The binder covers a patch of methylated-DNA--protein-cysteine methyltransferase, a DNA repair enzyme, here from Bacillota. This surface is built from two helical stretches and neighbouring loops, and it mixes hydrophobic, polar and charged side chains.

Target sequence: MYYSTICSSPVGMLTLASDGNNLTGLWIEGQKYHGNTMAGEMVENKEIPVFERTRKWLDNYFAGGKPAVSEIPLAPAGGEFRQEVWKILCQIPYGSVITYGDIAKLIAEKRNRPGMSGQAVGGAVGHNPISIIIPCHRVVGSNGSLTGYAAGIDKKIQLLKLEGVDMSSLFVPKKGTAI

Starting minibinder, 70 residues: MSKKEEIIKKASKYFPEEELRKIYKKHSDISNSSFILQIYIYVKNGKLKFKSEEDKEKAEKMLAELYKKQ

Backbone model:
Amino acid sequence: MYYSTICSSPVGMLTLASDGNNLTGLWIEGQKYHGNTMAGEMVENKEIPVFERTRKWLDNYFAGGKPAVSEIPLAPAGGEFRQEVWKILCQIPYGSVITYGDIAKLIAEKRNRPGMSGQAVGGAVGHNPISIIIPCHRVVGSNGSLTGYAAGIDKKIQLLKLEGVDMSSLFVPKKGTAI
Amino acid sequence: MSKKEEIIKKASKYFPEEELRKIYKKHSDISNSSFILQIYIYVKNGKLKFKSEEDKEKAEKMLAELYKKQ
């Protein structure tokens, strides 16, 4: 049995998904791959405990708080590589950024696979099914390029500004290409 | 000696030990792999400086190797 609900936020309408115990999805309206990991029968129920916890987490976050990822039980669906990337994302502190290349370097070392590309990491980051809480917006391109956010660059900028990231070292690429 | 103390000792080859201990105090109850990742992220965000910039690649490789071992 899978559950869903919709709630509003400063970055637009959010869709939440759960297996009953864990949050399995959080998508911003219009986000690329919206709902692609929702499976089976979906029952709308806003009163599931994890949805209540998630709404409180989001309220705190958007009010300028720094709630921990660990406060919400997460079960994002994806293969082993995507899970490795998302695990690294969850460790990026509020107000900090790293690059797709940084993530690729860490995974390449762990897998003994030199030459792991930032593009492969970019695909995994873009398929993050739990936006905001798994902080894919904290991953930037080389030299501070703001590319590759599934909900759009304007939402990425909004989240980074909320977190107090120094925007002076970041830029919007002219073509808007990923990575 | 604890694993995090061991990590600090190895990392102090390239980073000021005092700064590494400040990071440790801020993140004292996270896993060893997460602690190493925090050191790496602090470096990438300019919040932790190398003792010498010429050792940048060696220091980053050492952090990645420590992370792999966890």

All structures here are computed, as is every verdict on whether a replacement strengthens, weakens or maintains binding; nothing is measured. Each design is built on the best so far, called the working design. The starting binder has no reliably predicted position on the target.

## Design 1: Y67H

If you make Y67H in the binder's fourth helix, predicted binding goes down. Histidine offers a smaller, more polar ring than tyrosine, but neither version docks convincingly, so no contact explains the drop. Tyr67 stays.

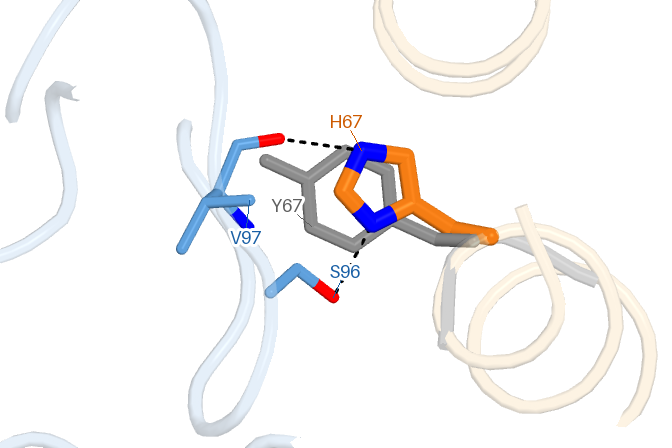
Y67H near target Ser96 and Val97, with the old side chain gray, the new one orange and target residues blue. Throughout, dashed lines are the polar contacts of just the one model drawn; the description keeps to bonds found in a majority of the models.

## Design 2: K44Y/N45L

Benchmarked against the working design, K44Y/N45L ranks lower for predicted binding. The pair removes a positive charge and an amide from helix 3, making it more hydrophobic. The binder's placement remains uncertain, and the two effects cannot be separated. Neither replacement is kept.

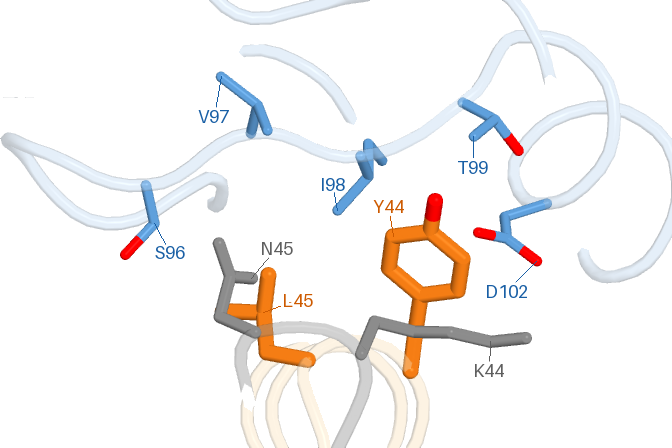
K44Y/N45L with target Ser96, Val97, Ile98, Thr99 and Asp102.

## Design 3: Q38E/I41R

Modelled binding after Q38E/I41R is worse than that of the working design. These replacements put opposite charges about a turn apart on helix 3. There is still no dependable interface to interpret, and the starting sequence remains the working design.

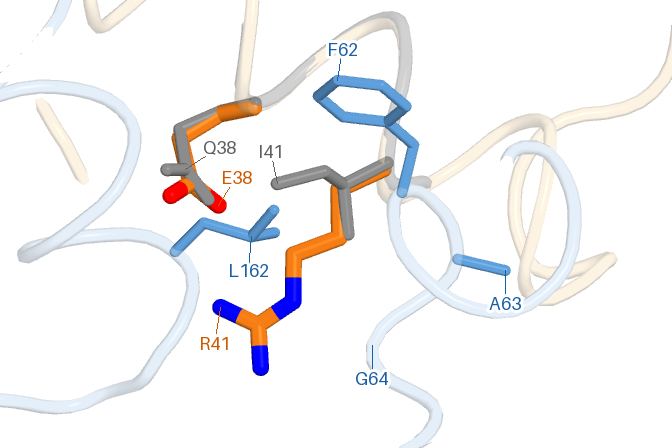
Q38E/I41R with target Phe62, Ala63, Gly64 and Leu162.

## Design 4: Q38E

Consider Q38E alone. Relative to the working design, predicted affinity is greatly raised. The binder now settles into a defined position, with Glu38 resting against target Pro93 and hydrogen bonding to target Ser96. A carboxylate is a strong acceptor for a serine hydroxyl, which may help anchor helix 3 on this loop. The comparison also points to Arg41 as the liability in design 3. Q38E is carried forward.

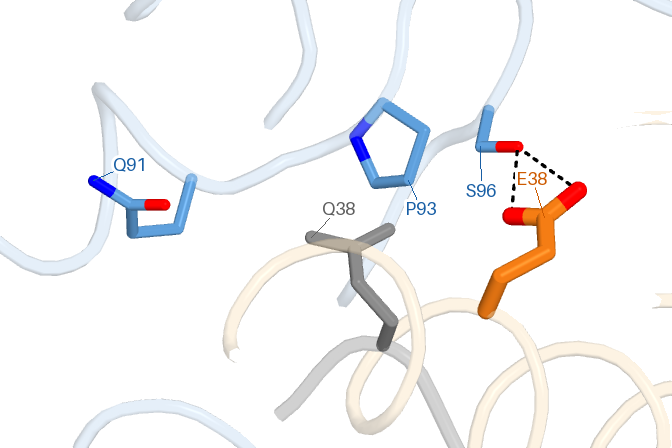
Q38E with target Gln91, Pro93 and Ser96.

## Design 5: N45Q

The N45Q change seems to hurt predicted binding badly. Binder Asn45 has no lasting contact with the target, yet lengthening it by a methylene leaves the complex without a trustworthy arrangement. The contacts do not account for this, and the working design is unchanged.

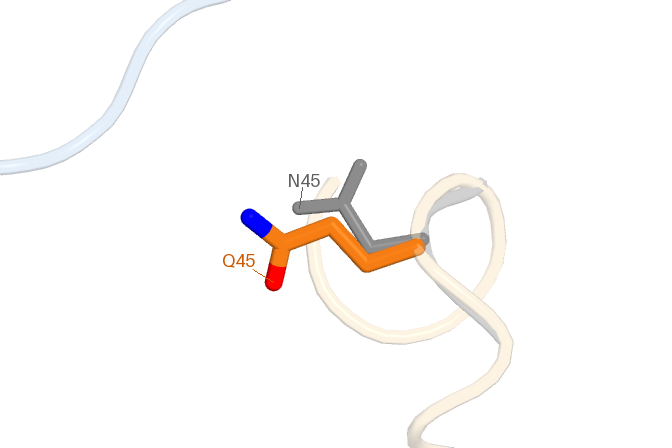
N45Q, with no target residue near enough to draw.

## Design 6: I41A/N45Q

If you make I41A/N45Q, predicted binding goes up sharply. Binder Ile41 lies against target Ser96 and Ile98, whereas Ala41 only grazes those residues and Val97. Gln45 now reaches target Val97. Elsewhere, binder Leu37 gains packing against target Ile92, Tyr40 against Leu106, and Lys44 against Thr99. Hydrogen bonds are lost from binder Ser31 and Ser34 to target Gln91, and from Tyr40 to target Asp102.

A plausible reading is that the smaller residue at 41 lets helix 3 reseat, trading polar contacts for packing. Alanine clearly changes how Gln45 fares, but I41A is not tested alone, so the gain belongs to the pair. Both join the working design.

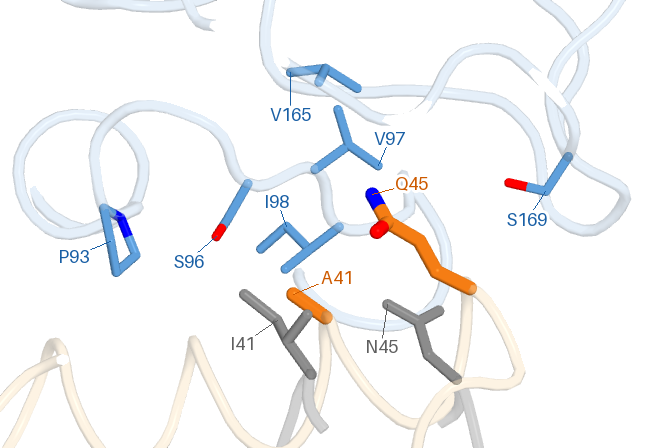
I41A/N45Q with target Pro93, Ser96, Val97, Ile98, Val165 and Ser169.

## Design 7: Q45E/E65D

Benchmarked against the working design, Q45E/E65D ranks far lower for predicted binding. Beforehand, binder Gln45 touches target Val97, and Glu65 on helix 4 lies against target Glu109 despite their like charges. Afterwards, the docking is unreliable. A charge beside valine could be costly, and aspartate keeps the negative charge at 65 while being shorter and less favorable in a helix. Either could be responsible, and both are dropped.

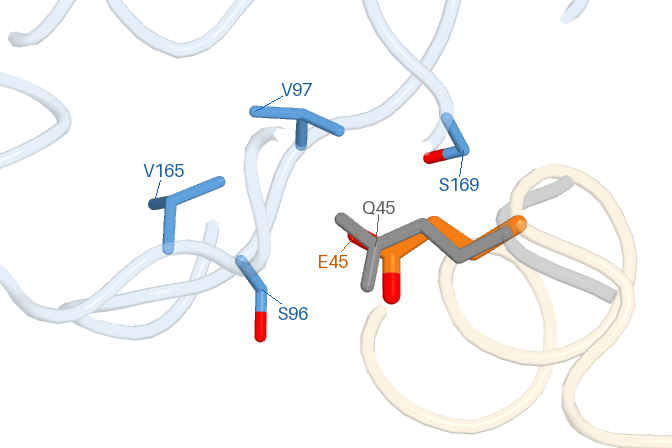
Q45E with target Ser96, Val97, Val165 and Ser169.

## Design 8: A64L

Computed binding after A64L is on par with that of the working design. Leucine on helix 4 meets the same target residues as alanine, Leu106 and Glu109. Binder Leu37 gains contact with target Ile98, and Gln45 hydrogen bonds to the Val97 backbone. However, binder Tyr40 leaves target Leu106, and Lys44 loses both its packing on Thr99 and a salt bridge to Asp102. The extra bulk appears to redistribute contacts without net benefit, so Ala64 stays.

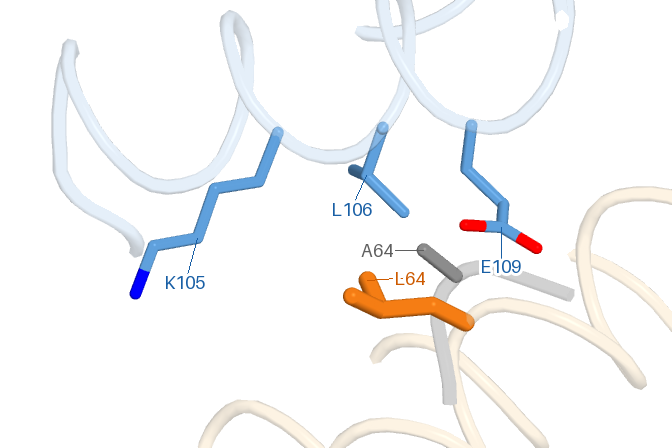
A64L with target Lys105, Leu106 and Glu109.

## Design 9: S34F

Consider S34F, on helix 3. Relative to the working design, expected affinity is greatly lowered. Binder Ser34 hydrogen bonds to the backbone of target Gln91, and with phenylalanine there the binder has no credible placement. The ring lacks a hydroxyl and is probably too large for so close an approach to the target's main chain. Ser34 is retained.

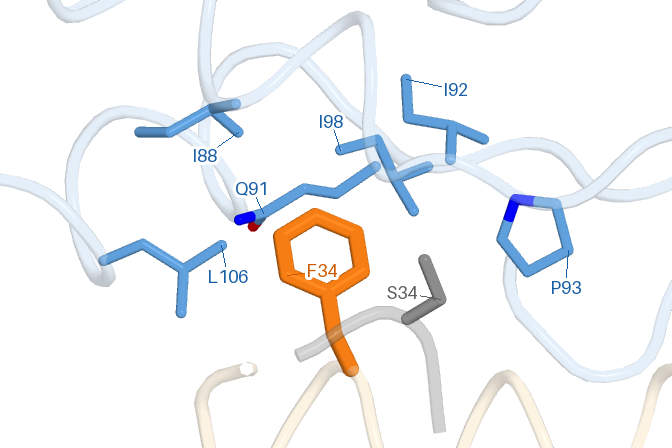
S34F with target Ile88, Gln91, Ile92, Pro93, Ile98 and Leu106.

## Design 10: E60Q/K68Y

The E60Q/K68Y change on helix 4 seems to do little to predicted binding. Binder Glu60 forms a salt bridge with target Lys105 but sits near the like-charged Asp102. Glutamine removes that repulsion and meets Lys105 through packing and a hydrogen bond. Binder Lys68 lies along target Glu109 and Lys110 and hydrogen bonds to Asn112, while Tyr68 packs against Leu106 and Lys110 and bonds to the Leu106 backbone.

Binder Ser31 and Ser34 gain hydrogen bonds to target Gln91, but Tyr67 loses its own, and Lys44 parts from target Asp102. These exchanges may simply cancel. Neither replacement is adopted.

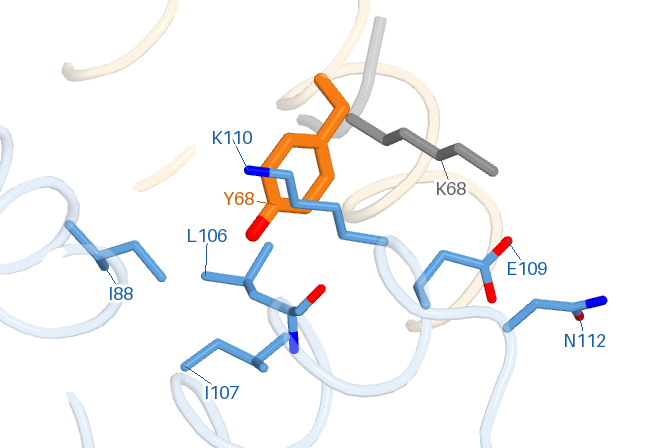
K68Y with target Ile88, Leu106, Ile107, Glu109, Lys110 and Asn112.

## Design 11: Y40F

If you make Y40F, predicted binding goes up. Both rings pack from helix 3 against target Asp102 and Leu106. The tyrosine's hydrogen bond to Asp102 has been absent since design 6, so removing the hydroxyl may spare the cost of shielding an unpartnered polar group from water. Binder Glu60 also gains packing against target Lys105, while Tyr67 loses packing against Gln91. Phe40 enters the working design.

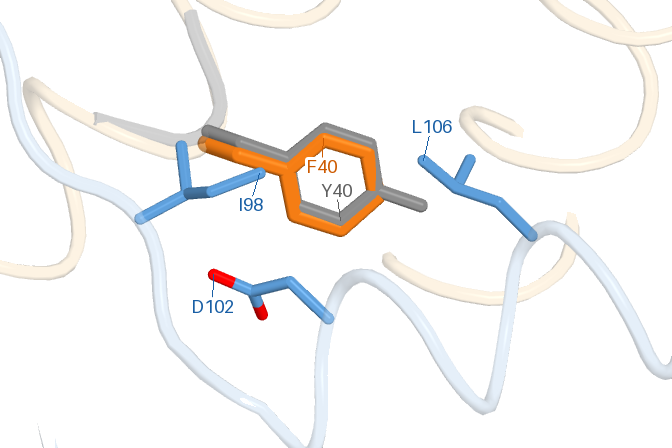
Y40F with target Ile98, Asp102 and Leu106.

## Design 12: L37V/K44R

Benchmarked against the working design, L37V/K44R ranks lower for predicted binding. The modelled binder moves to another site. Where its Leu37 lay against target Gln91 and Ile92, Val37 meets Pro10, Phe62 and Leu162. Where its Lys44 touched target Thr99, Arg44 packs against Gly64 and Gly164 and hydrogen bonds to Tyr94 and the backbones of Gly64 and Leu162. New contacts on another surface need not mean a better complex, and the pair is set aside.

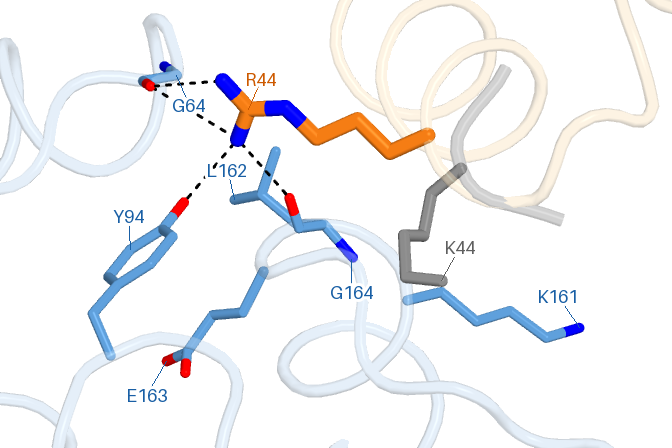
K44R with target Gly64, Tyr94, Lys161, Leu162, Glu163 and Gly164.

## Design 13: K68R

Predicted binding after K68R roughly matches that of the working design. Both long, basic side chains lie along target Glu109 and Lys110. Arginine gains a salt bridge to Glu109 but gives up the hydrogen bond to Asn112, apparently an even trade. Lys68 stays.

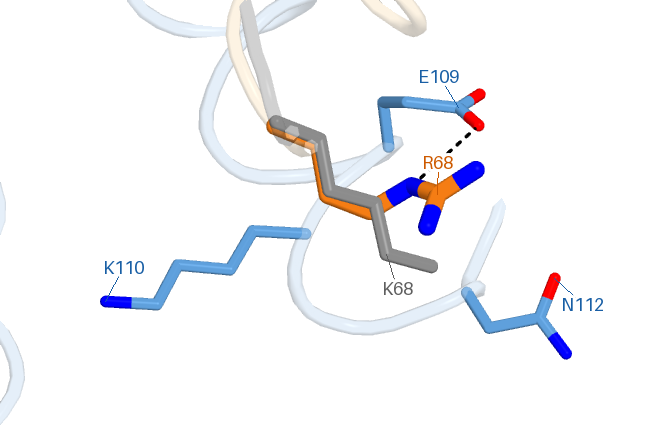
K68R with target Glu109, Lys110 and Asn112.

## Design 14: K9L

Consider K9L, in the binder's first helix. Relative to the working design, computed affinity is lowered by a wide margin. Neither residue makes a persistent target contact, so the interface offers no explanation. An effect on the binder's own fold is possible but unproven. Lys9 is kept.

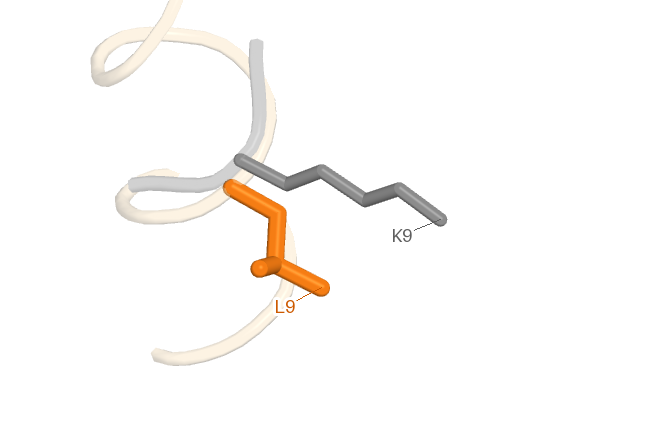
K9L, with no target residue within drawing range.

## Design 15: K44R

The K44R change alone seems to hurt predicted binding severely. Binder Lys44 packs against target Thr99, but with arginine no reliable complex emerges. The charge is preserved, so the broad guanidinium group may fit poorly where a slender lysine lies well. This replacement could also have contributed to the decline in design 12. It is discarded.

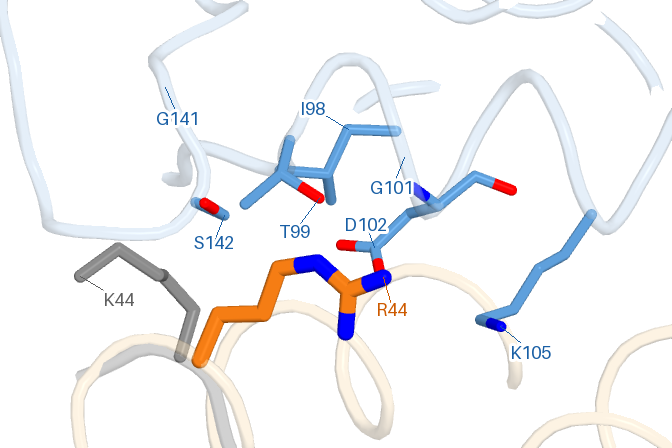
K44R with target Ile98, Thr99, Gly101, Asp102, Lys105, Gly141 and Ser142.

## Design 16: A41I

If you make A41I, predicted binding goes down steeply. Binder Ala41 just brushes target Ser96, Val97 and Ile98, and restoring isoleucine leaves the docking uncertain. As in design 5, Ile41 is paired with Gln45. Since Ile41 does dock alongside Asn45 in design 4, the inference is that position 41 needs to be small when 45 is glutamine. Ala41 stays.

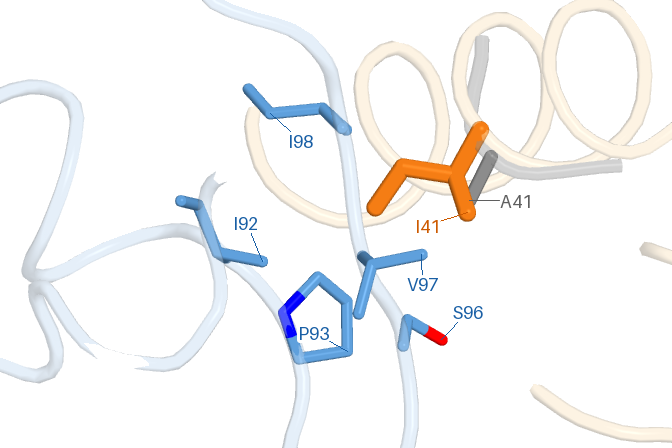
A41I with target Ile92, Pro93, Ser96, Val97 and Ile98.

## The resulting binder

The best overall is design 11, carrying Q38E/Y40F/I41A/N45Q. It ranks far above the start for predicted binding, and its interface is modelled with confidence.

Final sequence: MSKKEEIIKKASKYFPEEELRKIYKKHSDISNSSFILEIFAYVKQGKLKFKSEEDKEKAEKMLAELYKKQ

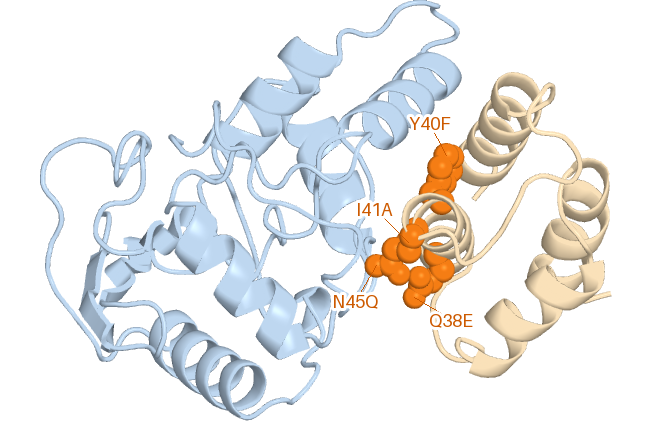
The final complex, with the target pale blue, the binder pale orange and side chains that differ from the start as orange spheres.

## What this target wants

The predictions favor a binder whose helix 3 follows the target from Gln91 to Thr99. That means a small hydrogen bond donor at binder position 34 for the Gln91 backbone, leucine at 37 against Gln91 and Ile92, and glutamate at 38 for Pro93 and Ser96. Phenylalanine at 40 covers target Asp102 and Leu106, and lysine at 44 lies on Thr99. Alanine at 41 and glutamine at 45 are favored together, although neither is a prominent contact in the final model.

On helix 4, binder Glu60 pairs with target Lys105 and Lys61 with Glu109, while Tyr67 packs against Ile88 and Leu106 and hydrogen bonds to Gln91. This helix appears more forgiving in places, accepting leucine at 64, arginine at 68 or E60Q/K68Y without predicted gain.

The predictions argue against a bulky ring at 34, arginine at 41 or 44, Ile41 together with Gln45, and the Q45E/E65D pair. They also disfavor leucine at 9, even though that position makes no steady contact with the target.